# Design review: an antibody Fv against a bacterial GIY-YIG domain-containing protein

Target sequence: MSGEEGYYIYILSCSDGTLYTGSTNNLLARLEKHNQGEGARYTRGRRPVTLVYSEFAASKSDALKRERQIKKMTRAAKLALIK

Starting Fv: VH: QVQLVQSGAEVKKPGSSVKVSCKASGGSIRKQFISWVRQAPGQGLEWMGWILALAGQTNYAQKFQGRVIITADESSNTAYMELNSLKSEDTAVYYCAKLRMIRSRGPIRPVSLVMDIWGQGTMVTVSS VL: DIVLTQTPLSLPVSLGDQASISCRSSQSVDDSGSNIFLHWYLQKPGQSPKLLIYKISNRFSGVPDRFSGSGSGTDFTLKISRVEAEDLGVYFCSQSDGFKSFTFGAGTKLELK

A model of the two together, with the target as the first chain:
């Protein structure tokens, strides 16, 4: 199995029950940074965070567009992606 | 290459618990999804759950919810599966397996997991 | 819950035969807007299961091209164009659903007549 470049869009569940959406080229490294308090201001005070959903995009442009789409979703819509 | 080596066979009495270990080499378990699957003699495979140690995150199959505890010890690079309140029906070979993230072709596709590297298995026999 | 039904449960063959194993899912397997993927594992006698085919038709590293996977919707097939002795064992189809769950079929035992 070969390694492939690309971008991930992800949803984290935060310790307060809120959802955080982001994108990255290295999903697990980014998750680790979030839990170390080096990821984002929003997640720093809401650790631990858990990975509950991800999508893969072949281009950064597609990943950024999809991230914006997901950020605009209601909580119920985000939960429907997760479930 | 990552390799997974499991603890040896165990014989247990009904009502007791078993804890099977799965030691990784060739890579840290912190950044791996480690899954557990069992196989009763002459039967098929049943997924039990997985752990992602870097997030402290576990996910259990509904059938085993409340009876299984999956943990990881990063200092020894070892994952564990503990199954409580054993019955004769729990007699099986227990496997650990590393999960790989997979993705489909297309502009945007959901991510899923597949078991690409398996431990050698641990026979657990439950008898009175 | 997703149920995978494999047929046949036992498949006796002679070496050199073509073999065909079916897996039917209770829910459509579709990677457009869903996390559900179908895979095949082979468990040779006395060994751990090993990944054979992932995402319906992709051969895992080291898997010979005599193995092919196909299908869509609810119906999937694994074919072996010319069975060799090393191919004997139990074949499992499996579905993965995102980060959420994994399901296995009951298995098809490929064995000599």
């Amino acid at each position: 199995m070969s390694g492939e470049e690309g971008y991930y869009i992800y949803i984290l569940s935060c310790s307060d029950g809120t959802l955080y959406t982001g994108s990255t080229n290295n999903l697990l490294a980014r998750l680790e940074k979030h839990n170390q308090g080096e990821g984002a201001r929003y997640t720093r005070g809401r650790r631990p965070v858990t990975l509950v959903y991800s999508e893969f995009a072949a281009s950064k442009s597609d990943a950024l567009k999809r991230e914006r789409q997901i950020k605009k979703m209601t909580r119920a819509a985000k939960l429907a992606l997760i479930k | 290459q990552v390799q997974l080596v499991q603890s040896g066979a165990e014989v247990k009495k009904p009502g007791s618990s078993v804890k099977v270990s799965c030691k990784a080499s060739g890579g840290s378990i912190r950044k791996q999804f480690i899954s557990w699957v069992r196989q009763a003699p002459g039967q098929g495979l049943e997924w039990m759950g997985w752990i992602l140690a870097l997030a402290g995150q576990t996910n259990y199959a509904q059938k085993f919810q409340g009876r299984v505890i999956i943990t990881a010890d990063e200092s020894s690079n070892t994952a564990y599966m503990e199954l409580n309140s054993l019955k004769s029906e729990d007699t099986a070979v227990y496997y650990c397996a590393k999960l790989r993230m997979i993705r489909s072709r297309g502009p945007i596709r959901p991510v899923s997991l597949v078991m690409d590297i398996w431990g050698q298995g641990t026979m657990v026999t439950v008898s009175s | 819950d997703i149920v995978l039904t494999q047929t046949p449960l036992s498949l006796p063959v002679s070496l050199g035969d073509q073999a065909s194993i079916s897996c039917r899912s209770s829910q459509s397997v579709d990677d457009s807007g869903s996390n559900i993927f179908l895979h095949w594992y082979l468990q040779k006698p006395g060994q751990s299961p090993k990944l054979l085919i992932y995402k319906i038709s992709n051969r895992f590293s080291g898997v010979p091209d005599r193995f092919s996977g196909s299908g869509s919707g609810t119906d999937f097939t694994l074919k072996i164009s010319r069975v060799e002795a090393e191919d004997l064992g139990v074949y499992f189809c499996s579905q993965s659903d995102g980060f959420k769950s994994f399901t296995f079929g009951a298995g098809t035992k490929l064995e000599l007549k």

Binder residues are marked HC (heavy chain) or LC (light chain), and unmarked residues belong to the target. Numbering is sequential along each chain. All structures and binding effects described here were computed, not measured.

The site combined a helix with a neighboring strand. On the helix, HC CDR-H1 and CDR-H2 covered Leu28 and Leu31, while HC Arg30 and HC Lys31 formed salt bridges with Glu32. Along the strand, CDR-H3 paired backbone to backbone with Ser54 and Phe56, and LC Phe99 lay against Leu51, Tyr53 and Ser54. The starting Fv served as the first baseline.

## 1. HC F33H and LC F60N

With HC F33H and LC F60N in place, the binder was predicted to underperform the baseline. In CDR-H1, HC Phe33 had rested against Leu28, which histidine only grazed. HC Leu52 also lost Leu28, although HC Met101 picked up Leu27. LC position 60 made no consistent contact either way. A more polar ring probably suited this hydrophobic patch less well, but the substitutions were not tested apart. Neither was kept.

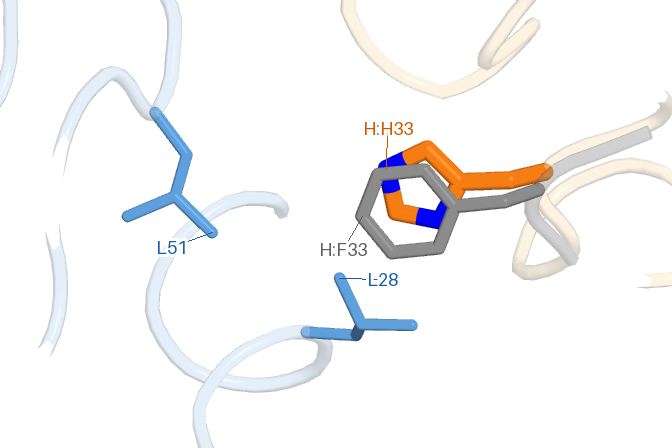
HC F33H near target Leu28 and Leu51, with the old side chain in gray, the new one in orange and target residues in blue. Throughout, dashed lines are the polar contacts of just the one model drawn; the text counts only contacts that most of the models share.

## 2. LC I36N and LC D97Y

After LC I36N and LC D97Y, the modelled interface was plausibly more stable. In CDR-L3, LC Asp97 had made no lasting contact, whereas tyrosine lay against the terminal Lys83 and hydrogen-bonded to its backbone. LC position 36 stayed off the target, and HC Lys31 lost its salt bridge with Glu32. Tyrosine's longer reach offered a likely explanation, though its contribution was not isolated. Both substitutions entered the baseline.

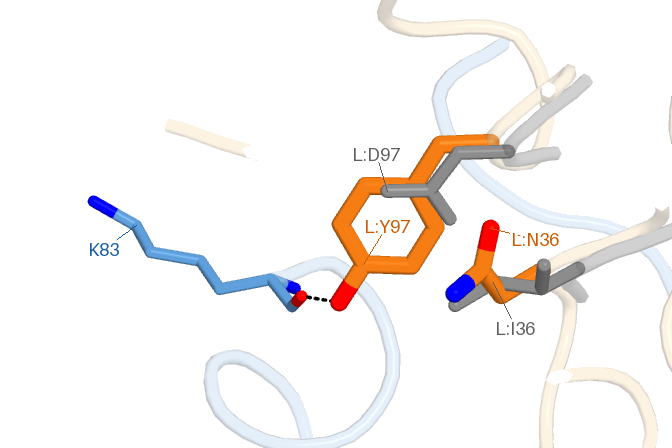
LC D97Y and LC I36N, shown with target Lys83.

## 3. HC R103I

With HC R103I in place, predicted binding rose. In CDR-H3, arginine had hydrogen-bonded to Tyr8 and touched Phe56. Isoleucine gave up that bond, kept Phe56 and contacted Glu4. Nearby, HC Arg109 settled against Phe56, while HC Val111 lost that contact and HC Ile108 lost Ala57 and Arg66. An uncharged side chain may have been easier to bury beside the aromatic ring. The substitution was carried forward.

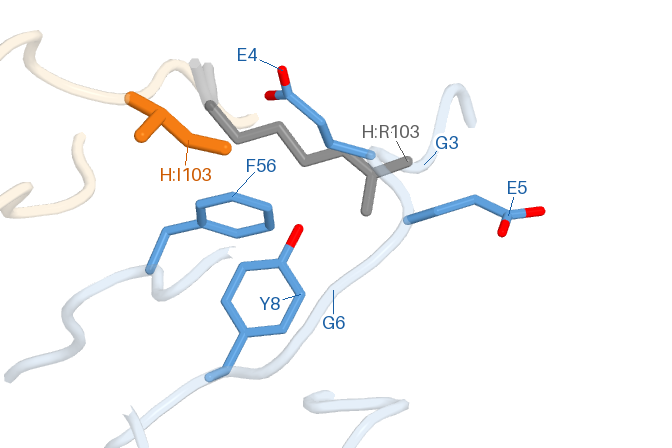
HC R103I among target residues including Glu4, Tyr8 and Phe56.

## 4. LC S32V and LC N35K

As a result of LC S32V and LC N35K, both in CDR-L1, computed affinity increased. LC Asn35 had only brushed the target. Lysine lay along Tyr53 and hydrogen-bonded to the backbones of Leu81, Ile82 and Lys83. Its amine plausibly suited the exposed carbonyls where that helix ended.

LC Lys100 also gained Ile82, and HC Ile108 regained Arg66. LC position 32 remained out of contact, so lysine was the likelier contributor. Both substitutions joined the baseline.

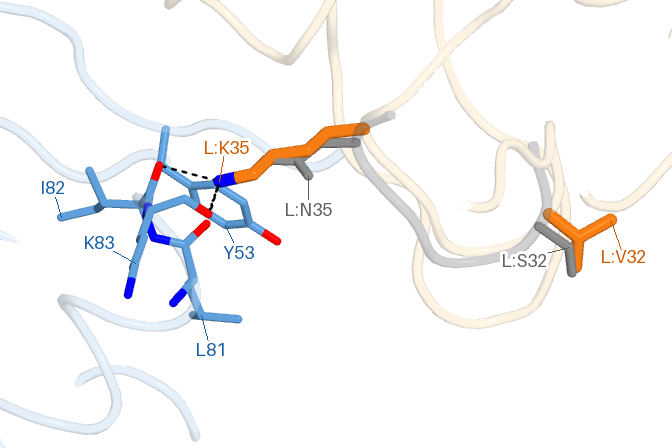
LC N35K and LC S32V, shown with target Tyr53, Leu81, Ile82 and Lys83.

## 5. HC R100Q

With HC R100Q, the binder appeared in the prediction to hold the target just as tightly. This CDR-H3 arginine had skimmed Ser2, whereas glutamine hydrogen-bonded to it and contacted Met1. HC Ile102 and LC Phe60 also reached Met1. Chain ends are often mobile, which may explain why these contacts brought no advantage. The baseline was unchanged.

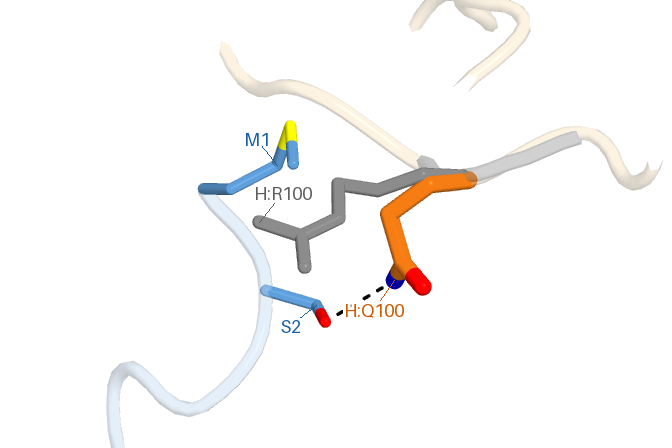
HC R100Q beside target Met1 and Ser2.

## 6. LC Y54R and LC F99Y

Carrying LC Y54R and LC F99Y, the binder was predicted to match the baseline. The framework residue LC Tyr54 had hydrogen-bonded to the Met1 backbone, and arginine did not. In CDR-L3, LC Tyr99 preserved phenylalanine's contacts and added a hydrogen bond to Ser54. HC Met101 gained Tyr8, Leu27 and Leu28, while HC Arg109 lost a salt bridge with Glu4. These changes may have cancelled or each mattered little. Neither substitution was adopted.

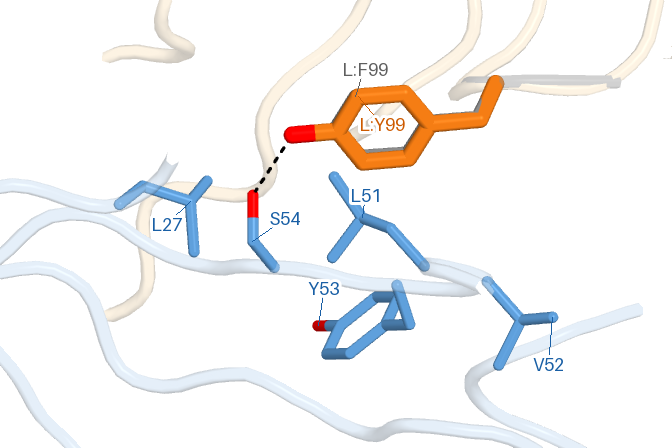
LC F99Y near target Leu51, Tyr53 and Ser54.

## 7. HC I103A and LC Y54D

After HC I103A and LC Y54D, the computed interface was plausibly as stable as before. Alanine still touched Phe56, suggesting that the benefit in design 3 owed more to removing arginine than to isoleucine's shape. LC Asp54 lacked tyrosine's bond to Met1, and LC Lys35 lost its bond to Ile82, without an evident net cost. The baseline stood.

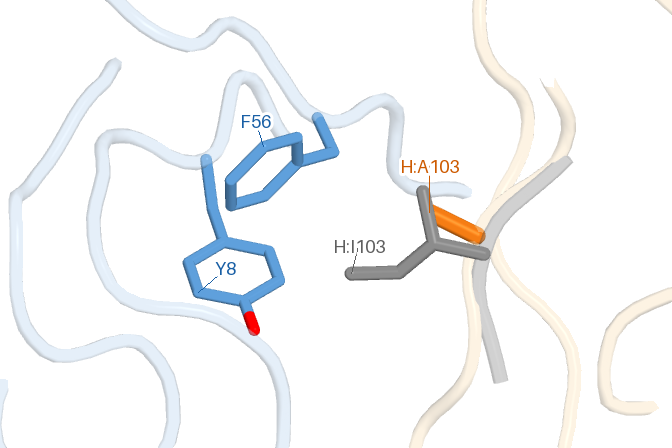
HC I103A beside target Tyr8 and Phe56.

## 8. HC P110V and LC K100S

With HC P110V and LC K100S in place, predicted binding stayed level. In CDR-H3, valine made the same glancing contact with Tyr53, Ser54 and Glu55 as proline, so the rigid ring seemed unnecessary. In CDR-L3, the shorter serine lost lysine's contact with Ile82. HC Ile108 traded Arg66 for Glu55, and LC Phe99 gained Val52. Both substitutions were set aside.

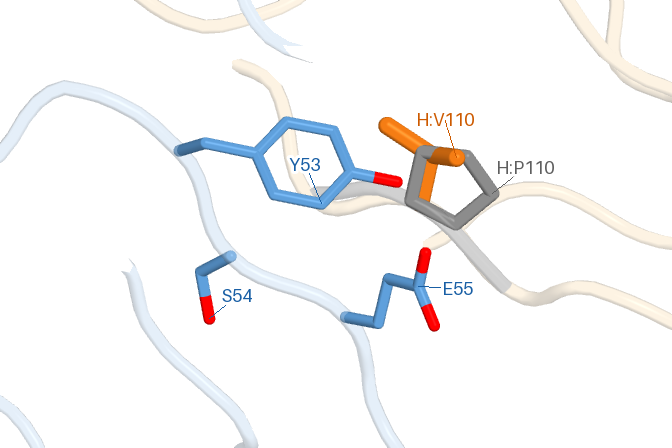
HC P110V alongside target Tyr53, Ser54 and Glu55.

## 9. HC A55T

As a result of HC A55T, modelled affinity was neither gained nor lost. This CDR-H2 position touched Leu31 with either side chain, and threonine's hydroxyl found no hydrogen-bond partner on the target. Elsewhere, HC Ile103 gained Tyr8. The position seemed to have room for a slightly larger residue without rewarding it, and alanine was retained.

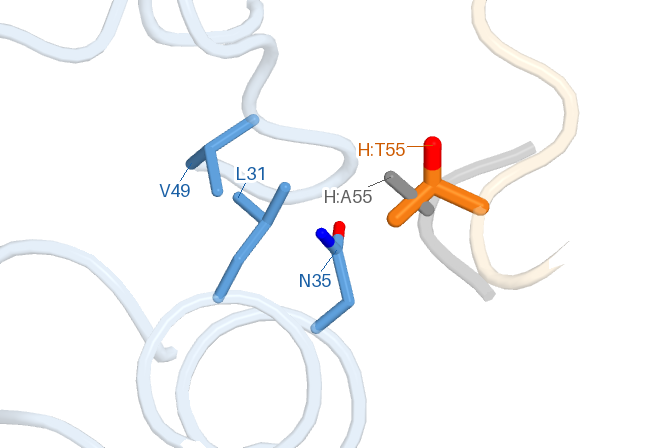
HC A55T near target Leu31, Asn35 and Val49.

## 10. HC L54F and HC R109L

With HC L54F and HC R109L, the modelled binder appeared to grip the target less tightly. In CDR-H2, HC Leu54 had spanned Leu28, Leu31 and Glu32. Phenylalanine lost Leu28, and the adjacent HC Ala55 lost Leu31. In CDR-H3, HC Leu109 kept the backbone bond to Phe56 but lost arginine's packing against that residue and its salt bridge with Glu4.

LC Lys35 also released Ile82 and Lys83. New contacts, including those of HC Lys31 with Leu28 and Glu32, apparently did not compensate. Either an awkward ring on the helix or poorer coverage of Phe56 could have been responsible. Neither substitution was kept.

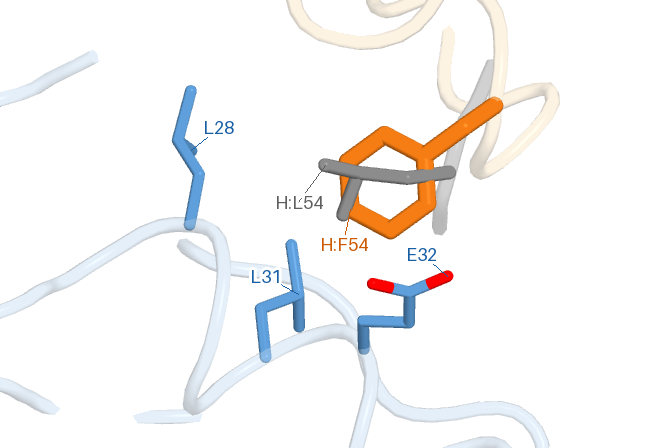
HC L54F against target Leu28, Leu31 and Glu32.

## 11. HC L54I

With HC L54I in place, the binder was expected to perform on a par with the baseline. Isoleucine held Leu28 and Glu32 but lost Leu31, and HC Phe33 slipped off Leu28. In exchange, the HC Ala55 backbone hydrogen-bonded to Asn35, and HC Gln57 rested against Leu51. The helix seemed to accommodate either aliphatic isomer through small rearrangements. Leucine stayed in the baseline.

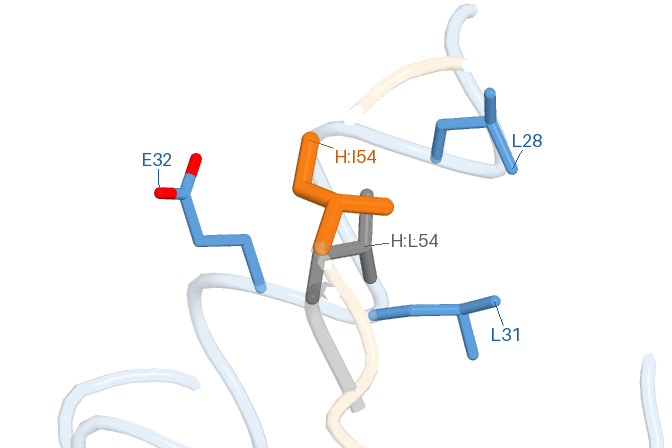
HC L54I against target Leu28, Leu31 and Glu32.

## 12. HC K31M and LC Y97E

Following HC K31M and LC Y97E, the predicted interface was plausibly no more or less stable. In CDR-H1, methionine turned lysine's faint contact with Leu28 into hydrophobic packing. LC Glu97 lost tyrosine's packing and hydrogen bond at Lys83, and LC Lys100 left Ile82. Methionine may have offset these losses, or the tyrosine may have mattered less than design 2 suggested. The baseline was retained.

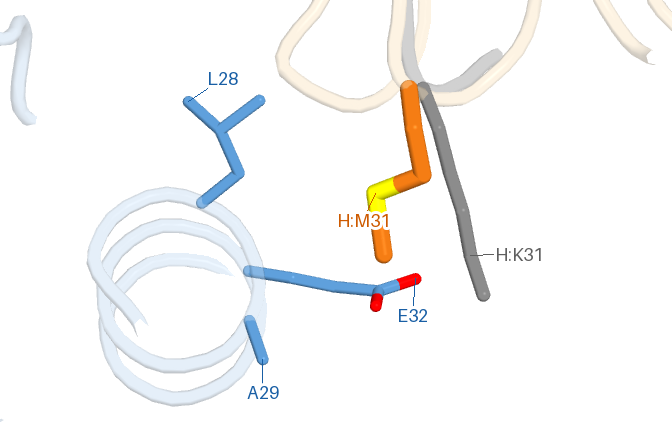
HC K31M near target Leu28, Ala29 and Glu32.

## 13. HC L52I and LC F99Y

With HC L52I and LC F99Y in place, computed binding held steady. In CDR-H2, isoleucine added Leu31 to leucine's contact with Leu28, and LC Tyr99 again hydrogen-bonded to Ser54. HC Gln57 gained Leu51 and HC Met101 gained Tyr8 and Leu27, while LC Lys100 lost Ile82. The added hydrogen bond may merely have replaced one with water. Neither substitution was carried forward.

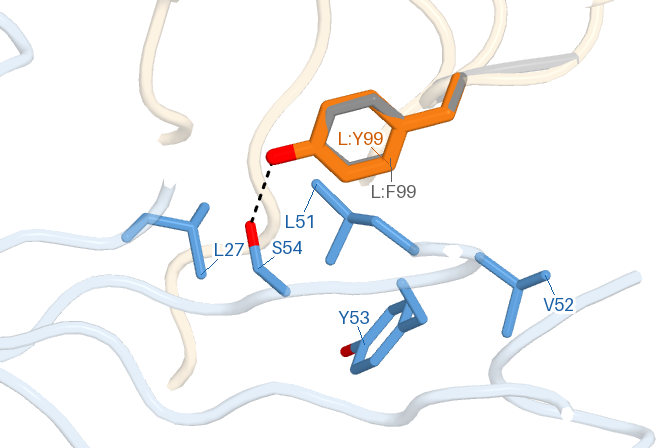
LC F99Y beside the target strand from Leu51 to Ser54.

## 14. HC I103M and HC V111N

As a result of HC I103M and HC V111N, predicted affinity fell sharply. In CDR-H3, HC Val111 had nestled against Tyr8, Ser54 and Glu55. Asparagine kept the backbone pairing with Ser54 and added hydrogen bonds to Ser54 and the Glu55 backbone, but lost Tyr8. HC Met103 kept Phe56 and reached Tyr8, as did HC Met101, while HC Arg109 lost its Glu4 salt bridge.

Since HC position 103 had tolerated alanine, asparagine was the likelier cause, though it was not tested alone. Burying an amide probably cost more than its hydrogen bonds repaid, and valine also favors strand geometry. Both substitutions were dropped.

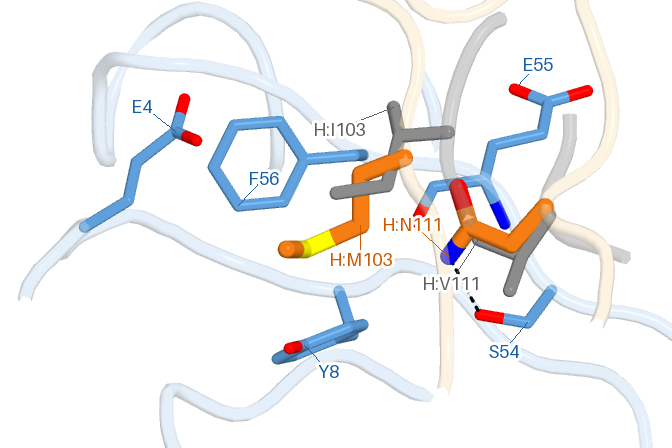
HC V111N and HC I103M among target Glu4, Tyr8, Ser54, Glu55 and Phe56.

## 15. HC L52I and LC N58F

With HC L52I and LC N58F, the binder appeared, by computation, to bind just as tightly. HC Ile52 again covered both Leu28 and Leu31, and HC Gln57 gained Leu51. In CDR-L2, LC position 58 had no persistent contact with either side chain. Together with design 13, this suggested that leucine and isoleucine were interchangeable at HC position 52. The baseline did not change.

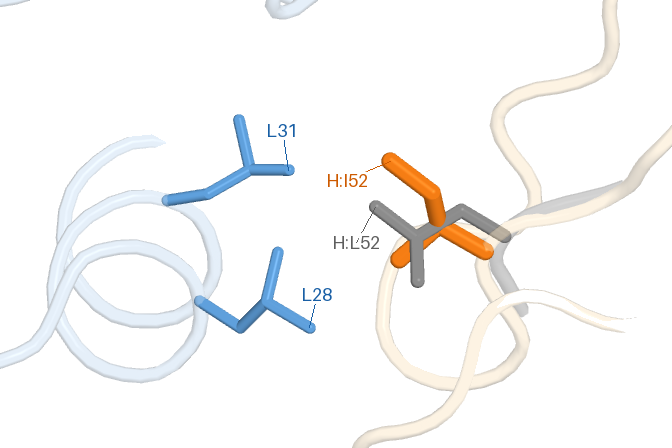
HC L52I beside target Leu28 and Leu31.

## 16. HC I103W and LC Y54F

With HC I103W and LC Y54F in place, the binder was predicted to equal the baseline. Tryptophan kept Phe56 and added Tyr8, while HC Arg109 lost its salt bridge with Glu4. LC Phe54, lacking the hydroxyl, made no bond to Met1. HC position 103 thus seemed to accept nonpolar residues of very different sizes. Neither substitution was adopted.

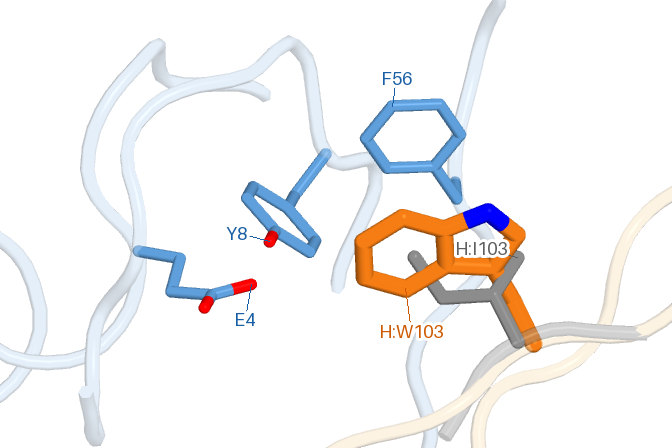
HC I103W near target Glu4, Tyr8 and Phe56.

## The final design and what the predictions favored

Design 4 was the best overall, combining HC R103I with LC S32V, N35K, I36N and D97Y. Its interface was modelled with confidence, and its predicted binding was far better than that of the starting Fv.

Final Fv: VH: QVQLVQSGAEVKKPGSSVKVSCKASGGSIRKQFISWVRQAPGQGLEWMGWILALAGQTNYAQKFQGRVIITADESSNTAYMELNSLKSEDTAVYYCAKLRMIISRGPIRPVSLVMDIWGQGTMVTVSS VL: DIVLTQTPLSLPVSLGDQASISCRSSQSVDDVGSKNFLHWYLQKPGQSPKLLIYKISNRFSGVPDRFSGSGSGTDFTLKISRVEAEDLGVYFCSQSYGFKSFTFGAGTKLELK

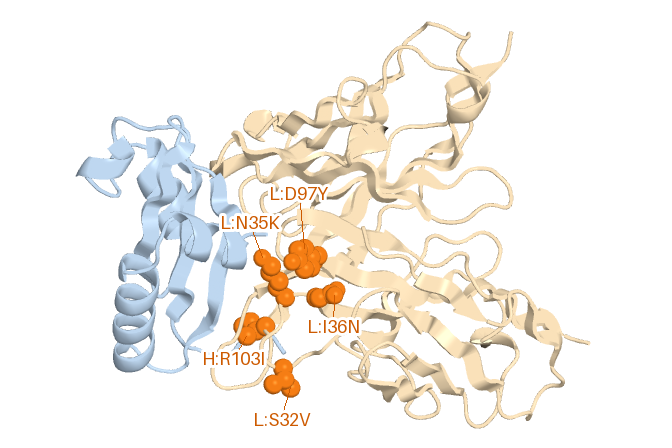
The final complex, with the target in pale blue, the binder in pale orange and side chains that differ from the start as orange spheres.

Along the strand, the predictions favored backbone pairing from HC Arg109 to Phe56 and from HC Val111 to Ser54, with nonpolar side chains alongside. That meant valine at HC 111 against Tyr8, a nonpolar residue of almost any size at HC 103, and phenylalanine or tyrosine at LC 99. On the helix, they favored hydrophobic cover for Leu28 and Leu31, from phenylalanine at HC 33 and leucine or isoleucine at HC 52 and 54. At the C-terminus, they favored lysine at LC 35 to bond with the backbone and, less certainly, tyrosine at LC 97.

Contacts with Met1, Ser2 and Glu4 appeared to offer little. The predictions argued against arginine at HC 103 and, from paired substitutions only, against asparagine at HC 111, histidine at HC 33, and HC L54F combined with HC R109L. Above all, they discouraged trading hydrophobic packing beside the strand for extra hydrogen bonds.